# Tuning a nanobody against endoribonuclease YbeY

Target, YbeY from an Anaerolineae bacterium: MPLEIDVQIDEVFEEQVALDGLRAAVEVTLLREGITSAGVSVMVGSDDLLHQLNLDYRGIDAPTDVLSFSAQEDAEDAAAQFVIAPEALEFLGDVVISFPYAARQASAAGHSTAREMHLLAIHGTLHLLGYDHATAEEEAVMWAKQDEILASLPAEE

Starting nanobody: QVQLQESGGGLVQAGGSLRLSCAASGYFPVFFKRGWYRQAPGKEREFVAAIRLIARTNYADSVKGRFTISRDNAKNTVYLQMNSLKPEDTAVYYCAAQSGRKKEPPYWGQGTQVTVSS

Computed backbone of the complex, before any changes:
Amino acid sequence: MPLEIDVQIDEVFEEQVALDGLRAAVEVTLLREGITSAGVSVMVGSDDLLHQLNLDYRGIDAPTDVLSFSAQEDAEDAAAQFVIAPEALEFLGDVVISFPYAARQASAAGHSTAREMHLLAIHGTLHLLGYDHATAEEEAVMWAKQDEILASLPAEE
Amino acid sequence: QVQLQESGGGLVQAGGSLRLSCAASGYFPVFFKRGWYRQAPGKEREFVAAIRLIARTNYADSVKGRFTISRDNAKNTVYLQMNSLKPEDTAVYYCAAQSGRKKEPPYWGQGTQVTVSS
């Protein structure tokens, strides 16, 4: 009940993506970061979706594997915020993953698409928690956490 | 320059239903958070409902179970289905949108009047 992880998978990919595995990847990430009460939404979509979101949100006209949209808005102007009701779970944001992009990355890396999808879910969740990789030091910290979390998940076929 | 336009307001008897629409003029990225607020005469503007990119919704306690927010990303339009309306729902209803980026102010519509008579 304290963690609420909603996963939506584009109809065309439903038979290729294990919903429970993605939920677990997000849940374990949150728990290892000391978070026991939060909400996260995950969407699995196409290259076209991620391309458009990447262009609109980051200004980058290229496909990408994962994007995160934080619900933790700047509190400097409270009148400008959409506020979750006081008794609602603290919603952290949305993680959007491209299945086709993940499949190509998995193939290139020599591991399963499922493993790549878990890695991307972990990566996106860490971004919602405020981790970044703008510097080499930040990248090393984030990569180490991703590796630890991924190793703790049940193996996928 | 993006503008939000509400429609669907009007006069309705208690127990009735209305459906409000909020269309965006111009390009409006689908990752924007969308919502509805209302303001009754002599009161402060209050939150009603919000919806995010992946359709996660939030509602004020006073409208839970009666109101439903939804979005149609292809039409860049957000809806508020209001059922079991009560006189206390009488207000000007405003739609709103926000990117979530720092220092970007929200966009507000001009408002549509909803009046619920007993």

The site on the target includes a helical patch around Asp56 and Tyr57, a sheet bearing Phe69, Phe91 and several acidic residues, and a loop carrying Phe82 and Ile84. Nanobody numbering runs sequentially along the chain, without an antibody scheme.

All structures and outcomes here are computed, and none has been tested experimentally. Each candidate is built on, and compared with, the baseline: the best design so far.

## Asn58 to Phe

Asn58, in the nanobody's CDR2, rests against target Ile84. With Phe here, the candidate ranks better and becomes the baseline. The ring lies against target Ala88 and Phe91, a nonpolar surface that probably suits it better than an amide. Nearby, binder Arg56 gains hydrogen bonds to the target's sheet.

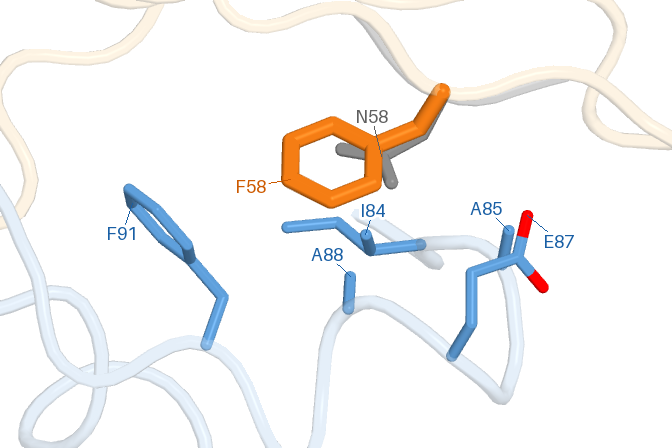
Asn58 to Phe near target Ile84, Ala88 and Phe91, with the old side chain gray, the new one orange and target residues blue. Here and below, any dashes link polar atoms that lie close in one sampled model; the text counts only contacts that most of the models share.

## Pro29 to Ala

Pro29, in CDR1, sits against target Asp56. Ala makes the candidate rank far worse, and the complex can no longer be modelled with confidence. Proline restricts the backbone, so it may hold this loop in shape.

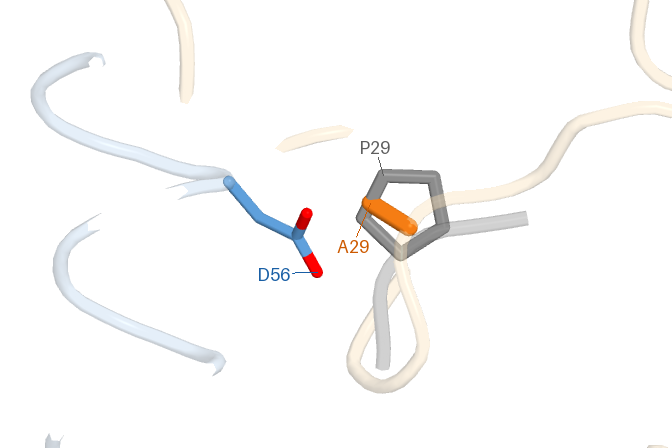
Pro29 to Ala beside target Asp56.

## Phe58 to Ile

The baseline's Phe58 covers target Ala88 and Phe91. Predicted affinity decreases sharply with Ile. The branched side chain touches target Ile84 and Glu87 instead, and binder Arg56 loses hydrogen bonds to the target backbone. Hydrophobicity alone seems insufficient without the ring's reach.

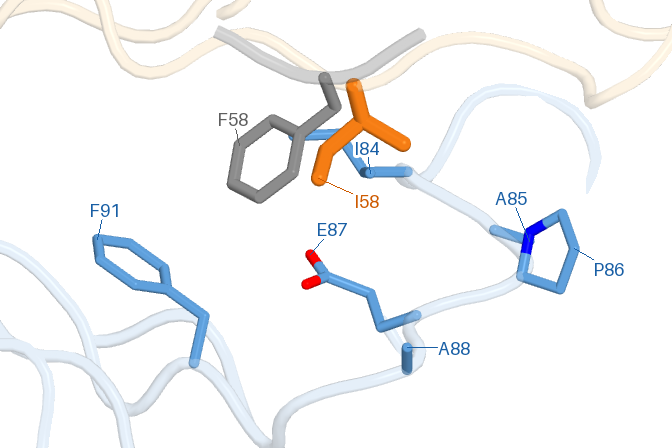
Phe58 to Ile among target Ile84, Glu87, Ala88 and Phe91.

## Lys33 to Asn

In the baseline, Lys33 of CDR1 forms a salt bridge with target Asp74 and leans on target Phe82. The Asn candidate is expected to be a weaker binder. It keeps the Phe82 contact but gives up the salt bridge, and a polar amide probably offers the ring little in return.

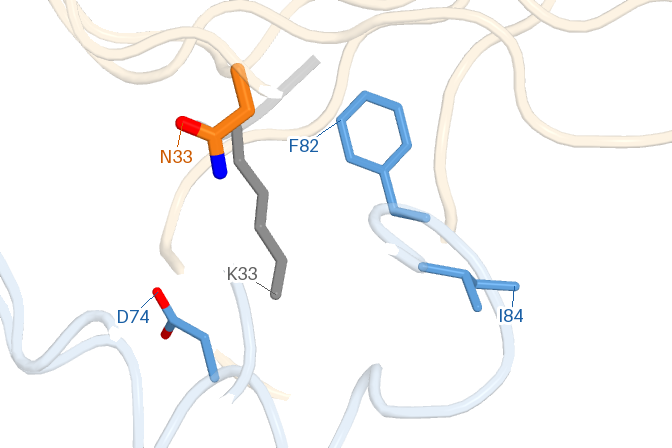
Lys33 to Asn near target Asp74, Phe82 and Ile84.

## Arg101 to Lys and Pro106 to Ile

Both positions are in CDR3. Arg101 lies along target Tyr57 and hydrogen-bonds to the backbone of target Asp56 and Tyr57, while Pro106 touches target Phe82. Computed binding goes up, and both mutations join the baseline.

Lys101 keeps only the Tyr57 interactions, Ile106 stays on Phe82, and binder Ala50 now meets that ring too. Better nonpolar packing there is plausible, but neither mutation can be credited alone.

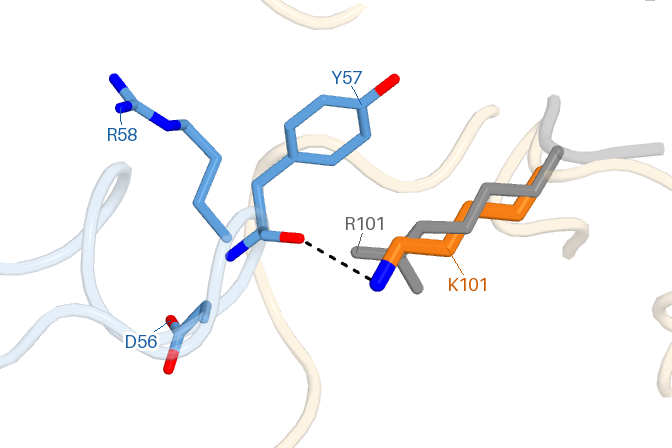
Arg101 to Lys beside target Asp56, Tyr57 and Arg58.

## Phe31 to Ile

Phe31, in CDR1, nestles among target Leu53, Asp56, Tyr57 and Phe69. Swapping it for Ile is predicted to impair binding severely. Ile only grazes Tyr57, and binder Ile54 loses its hold on target Gln8 and Ser41. The smaller side chain apparently cannot fill this aromatic-lined space.

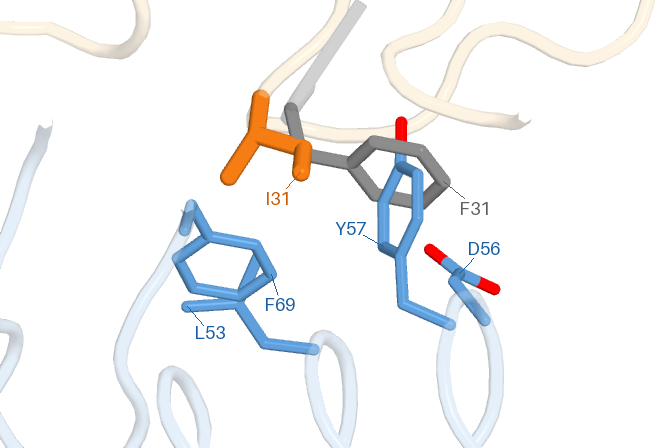
Phe31 to Ile among target Leu53, Asp56, Tyr57 and Phe69.

## Ile54 to Leu and Gly100 to Val

Ile54, in CDR2, lies across target Gln8, Ser41, Val42, Met43 and Asp94, with a backbone hydrogen bond to Gln8. Gly100, in CDR3, just brushes target Asp74. The candidate ranks about the same, so the baseline stays.

Leu54 retains only Met43, while Val100 reaches target Tyr57 and binder Val30 meets target Leu53. Gains and losses may cancel.

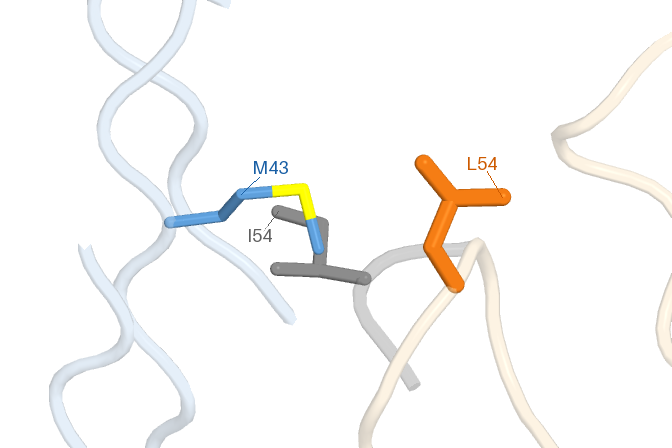
Ile54 to Leu near target Met43, with the old binder overlaid on the new pose.

## Phe31 to Leu

This mutation puts a differently branched side chain in Phe31's place between target Leu53, Asp56, Tyr57 and Phe69. Computed binding goes down steeply. Leu hardly reaches Tyr57, and binder Tyr27 loses its hydrogen bonds to target Gln52 and Asp56. Together with the Ile result, this suggests the site needs a broad, flat ring.

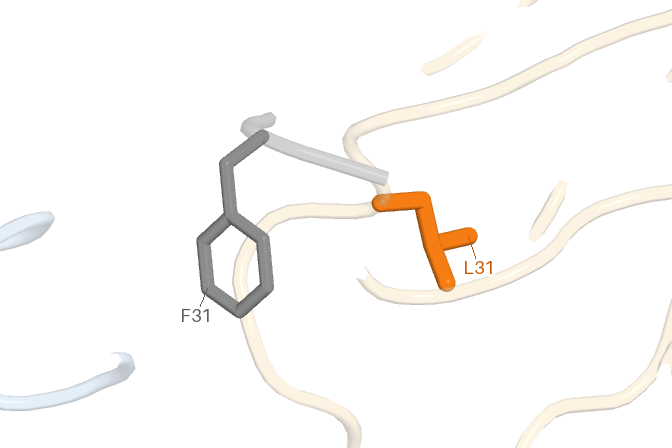
Phe31 to Leu, with the old binder overlaid on the new pose and no target residue near enough to draw.

## Gln98 to Trp

Gln98, in CDR3, is one of the residues surrounding target Phe82. With Trp, the candidate ranks worse. The indole leaves Phe82 and only skims target Asp74, while framework Phe47 loses target Val83 and Ile84. Its bulk may disturb how the target loop is seated.

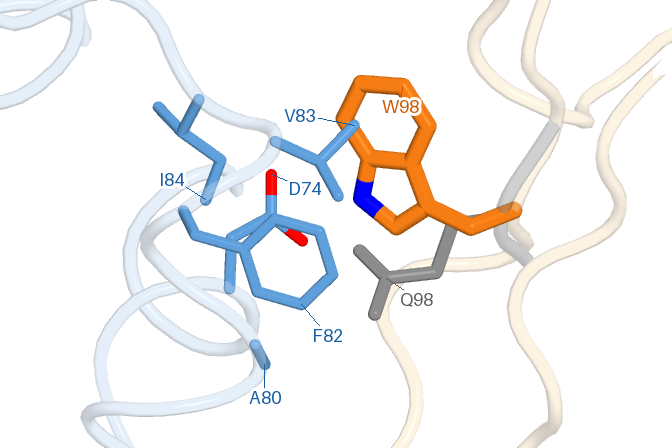
Gln98 to Trp near target Asp74, Ala80, Phe82, Val83 and Ile84.

## Phe58 to Trp

In the current baseline, Phe58 contacts target Val83, Glu87, Ala88 and Phe91. The Trp candidate is expected to be a much weaker binder. Only the Phe91 contact survives, so the fit appears to depend on ring size and shape as well as aromatic character.

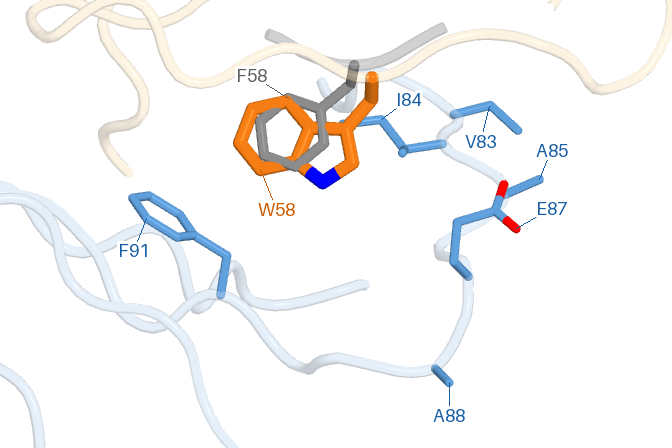
Phe58 to Trp among target Val83, Glu87, Ala88 and Phe91.

## Gly100 to Phe

Gly100 has no side chain and makes only glancing contact with target Asp74. Predicted affinity decreases greatly with Phe. The ring finds target Tyr57 and Phe69, but binder Phe31 shifts toward target Leu49 and Gln52, and binder Tyr27 loses its hydrogen bonds. The newcomer may be competing for Phe31's space.

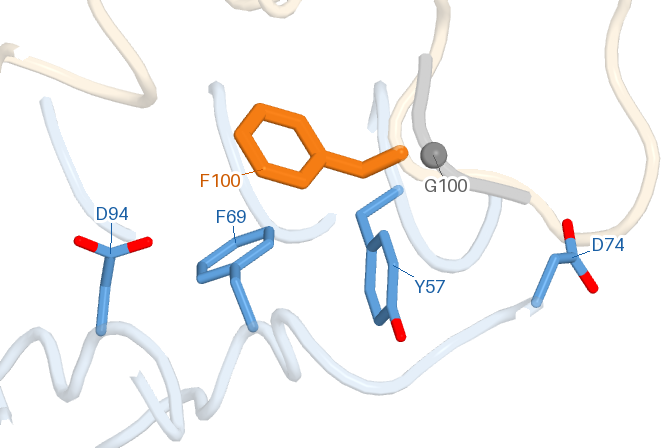
Gly100 to Phe near target Tyr57, Phe69, Asp74 and Asp94.

## Gln98 to Arg and Gly100 to Val

Gln98 rests on target Phe82, and Gly100 sits at the fringe of target Asp74. Together, these mutations rank far worse.

Arg98 keeps Phe82 and adds a salt bridge to target Asp77 and a hydrogen bond to the backbone of target Ala80. Val100 meets target Tyr57 and Phe69. However, binder Ile54 loses target Gln8 and Ser41, which may outweigh those gains. This pair alone cannot show which mutation is responsible.

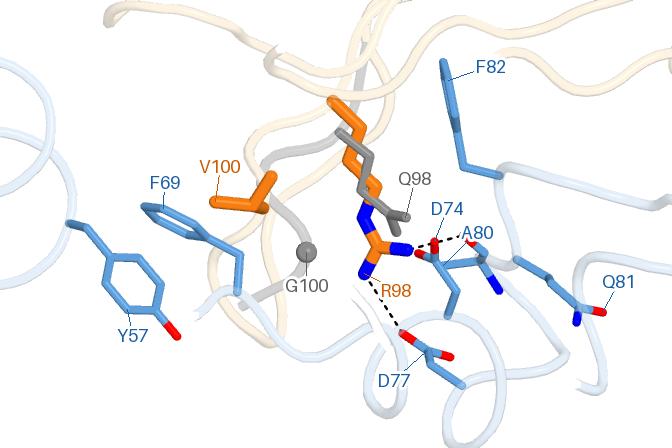
Gln98 to Arg and Gly100 to Val near target Tyr57, Phe69, Asp77, Ala80 and Phe82.

## Lys33 to Val

Lys33 still pairs with target Asp74 and touches target Phe82. Val is predicted to improve binding and is carried forward. It stays on Phe82, framework Tyr37 gains contact with that ring, and binder Ala50 shifts to target Val83.

Both Asn and Val give up the salt bridge, so the likely difference is that a compact nonpolar side chain suits Phe82 better.

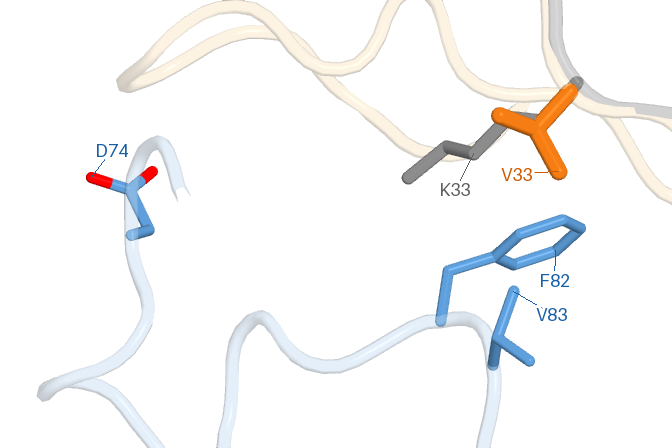
Lys33 to Val near target Asp74, Phe82 and Val83.

## Ile54 to Leu and Gly100 to Val, with Val33 present

On this baseline, Ile54 still spans the target's sheet around Gln8 and Met43, while Gly100 lightly touches target Ser70 and Glu73. This time computed binding goes down sharply.

Leu54 again keeps only Met43, and Val100 meets target Tyr57 and Phe69. Binder Arg56 loses hydrogen bonds to target Glu4 and Ser41, and binder Asp61 approaches the like-charged target Glu87. The pair was neutral earlier, so its effect seems to depend on the background.

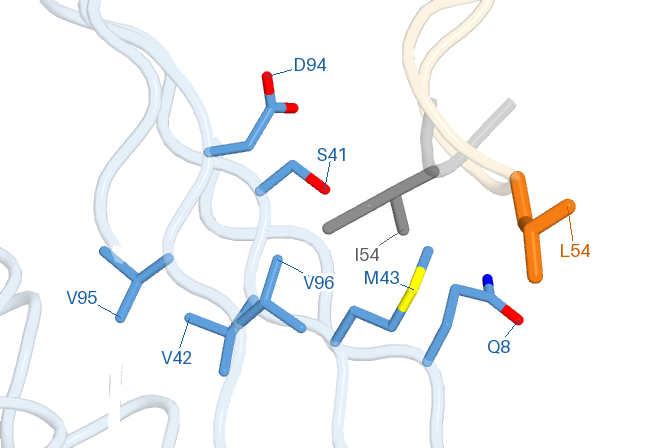
Ile54 to Leu among target Gln8, Ser41, Val42, Met43 and Asp94.

## Pro29 to Ala, with Val33 present

Pro29 remains against target Asp56. The Ala candidate is again expected to be a far weaker binder, with no reliable binding pose. Getting this result in both backgrounds supports a structural role for the proline.

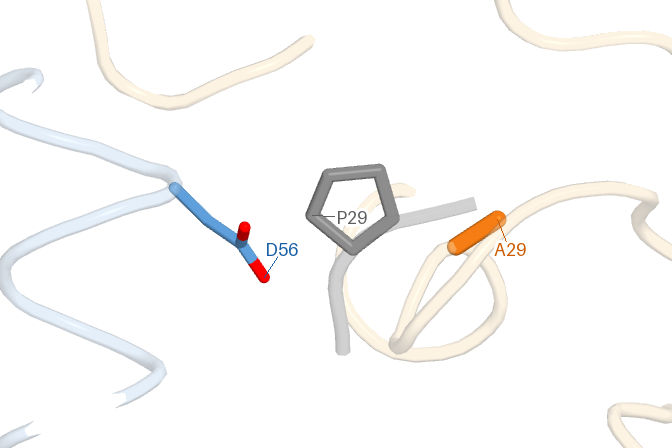
Pro29 to Ala next to target Asp56.

## Gly100 to Val

Here Gly100, at the edge of target Ser70 and Glu73, changes alone. The candidate ranks far worse. Val makes only faint contacts, binder Phe31 loses target Leu53, and binder Ile54 loses its hydrogen bond to target Gln8.

Val100 is thus enough for a large predicted loss on this baseline. Glycine's small size or flexibility may matter, although Val was tolerated once alongside Leu54.

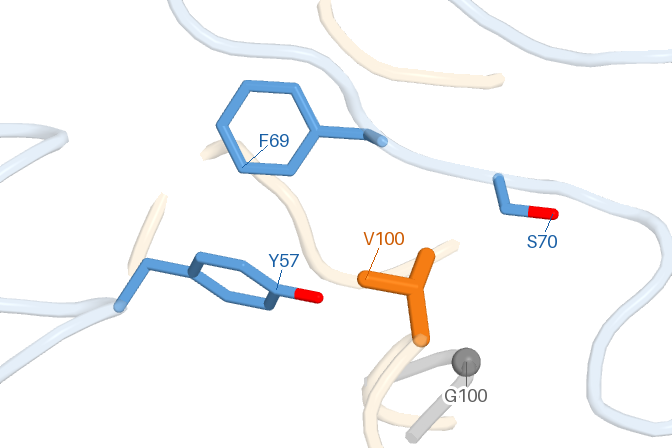
Gly100 to Val near target Tyr57, Phe69 and Ser70.

## Arg34 to Met

Arg34, in CDR1, scarcely touches target Phe82. Met is predicted to impair binding greatly. It is just as peripheral, so direct contacts do not explain the result. Binder Phe32 moves onto target Tyr57 and Phe69 while binder Tyr27 loses its hydrogen bonds, suggesting that CDR1 rearranges.

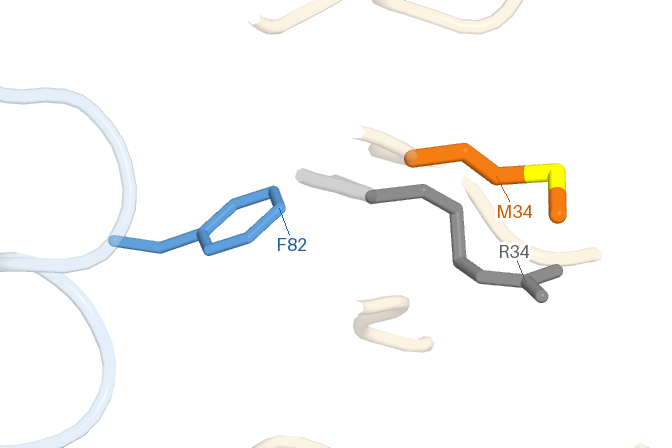
Arg34 to Met near target Phe82.

## Val30 to Ile

Val30, in CDR1, only just reaches target Leu53. With Ile, predicted affinity is essentially unchanged, and the baseline keeps Val. The longer side chain settles against Leu53, but that extra contact evidently adds little.

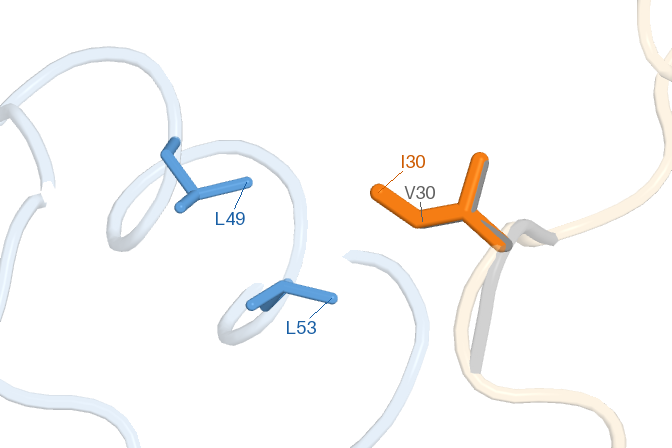
Val30 to Ile near target Leu49 and Leu53.

## What the predictions favor

The best design carries Lys33 to Val, Asn58 to Phe, Arg101 to Lys and Pro106 to Ile. It ranks far better than the starting nanobody, and its interface is modelled with confidence.

Final nanobody: QVQLQESGGGLVQAGGSLRLSCAASGYFPVFFVRGWYRQAPGKEREFVAAIRLIARTFYADSVKGRFTISRDNAKNTVYLQMNSLKPEDTAVYYCAAQSGKKKEPIYWGQGTQVTVSS

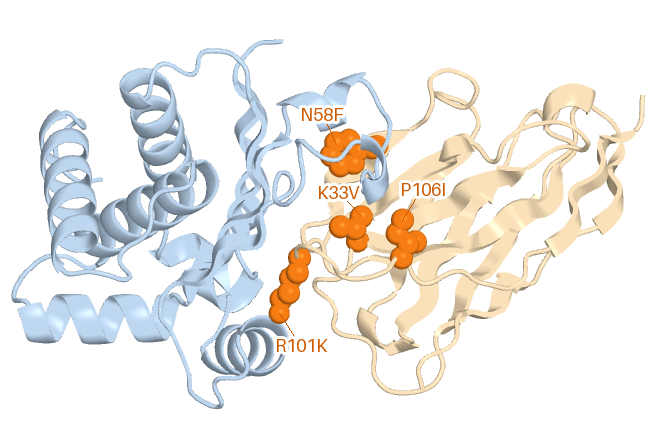
The final complex, with the target pale blue, the binder pale orange and side chains that differ from the start shown as orange spheres.

The predictions favor Phe at two binder positions. Phe31 fits among target Leu53, Tyr57 and Phe69, where Ile and Leu fall short. Phe58 covers target Ala88 and Phe91, where it outranks Asn, Ile and Trp.

Around target Phe82, they favor compact, largely nonpolar packing from binder Val33, Tyr37, Ala96, Gln98 and Ile106. The support for Ile106 is shared with Lys101, which sits on target Tyr57.

On the target's sheet, binder Arg52 pairs with Asp94, binder Arg56 pairs with Glu4 and Asp6, and binder Ile54 lies over Gln8 and Met43. At the helix, binder Tyr27 hydrogen-bonds to target Gln52 and Asp56. None of these binder residues was changed alone, so the case for keeping them rests mainly on their modelled contacts.

Finally, the predictions favor retaining binder Pro29, Arg34 and Gly100, and avoiding Trp at position 98. Be wary of adding bulk to CDR3 just to gain a contact, since those candidates repeatedly lose established contacts elsewhere.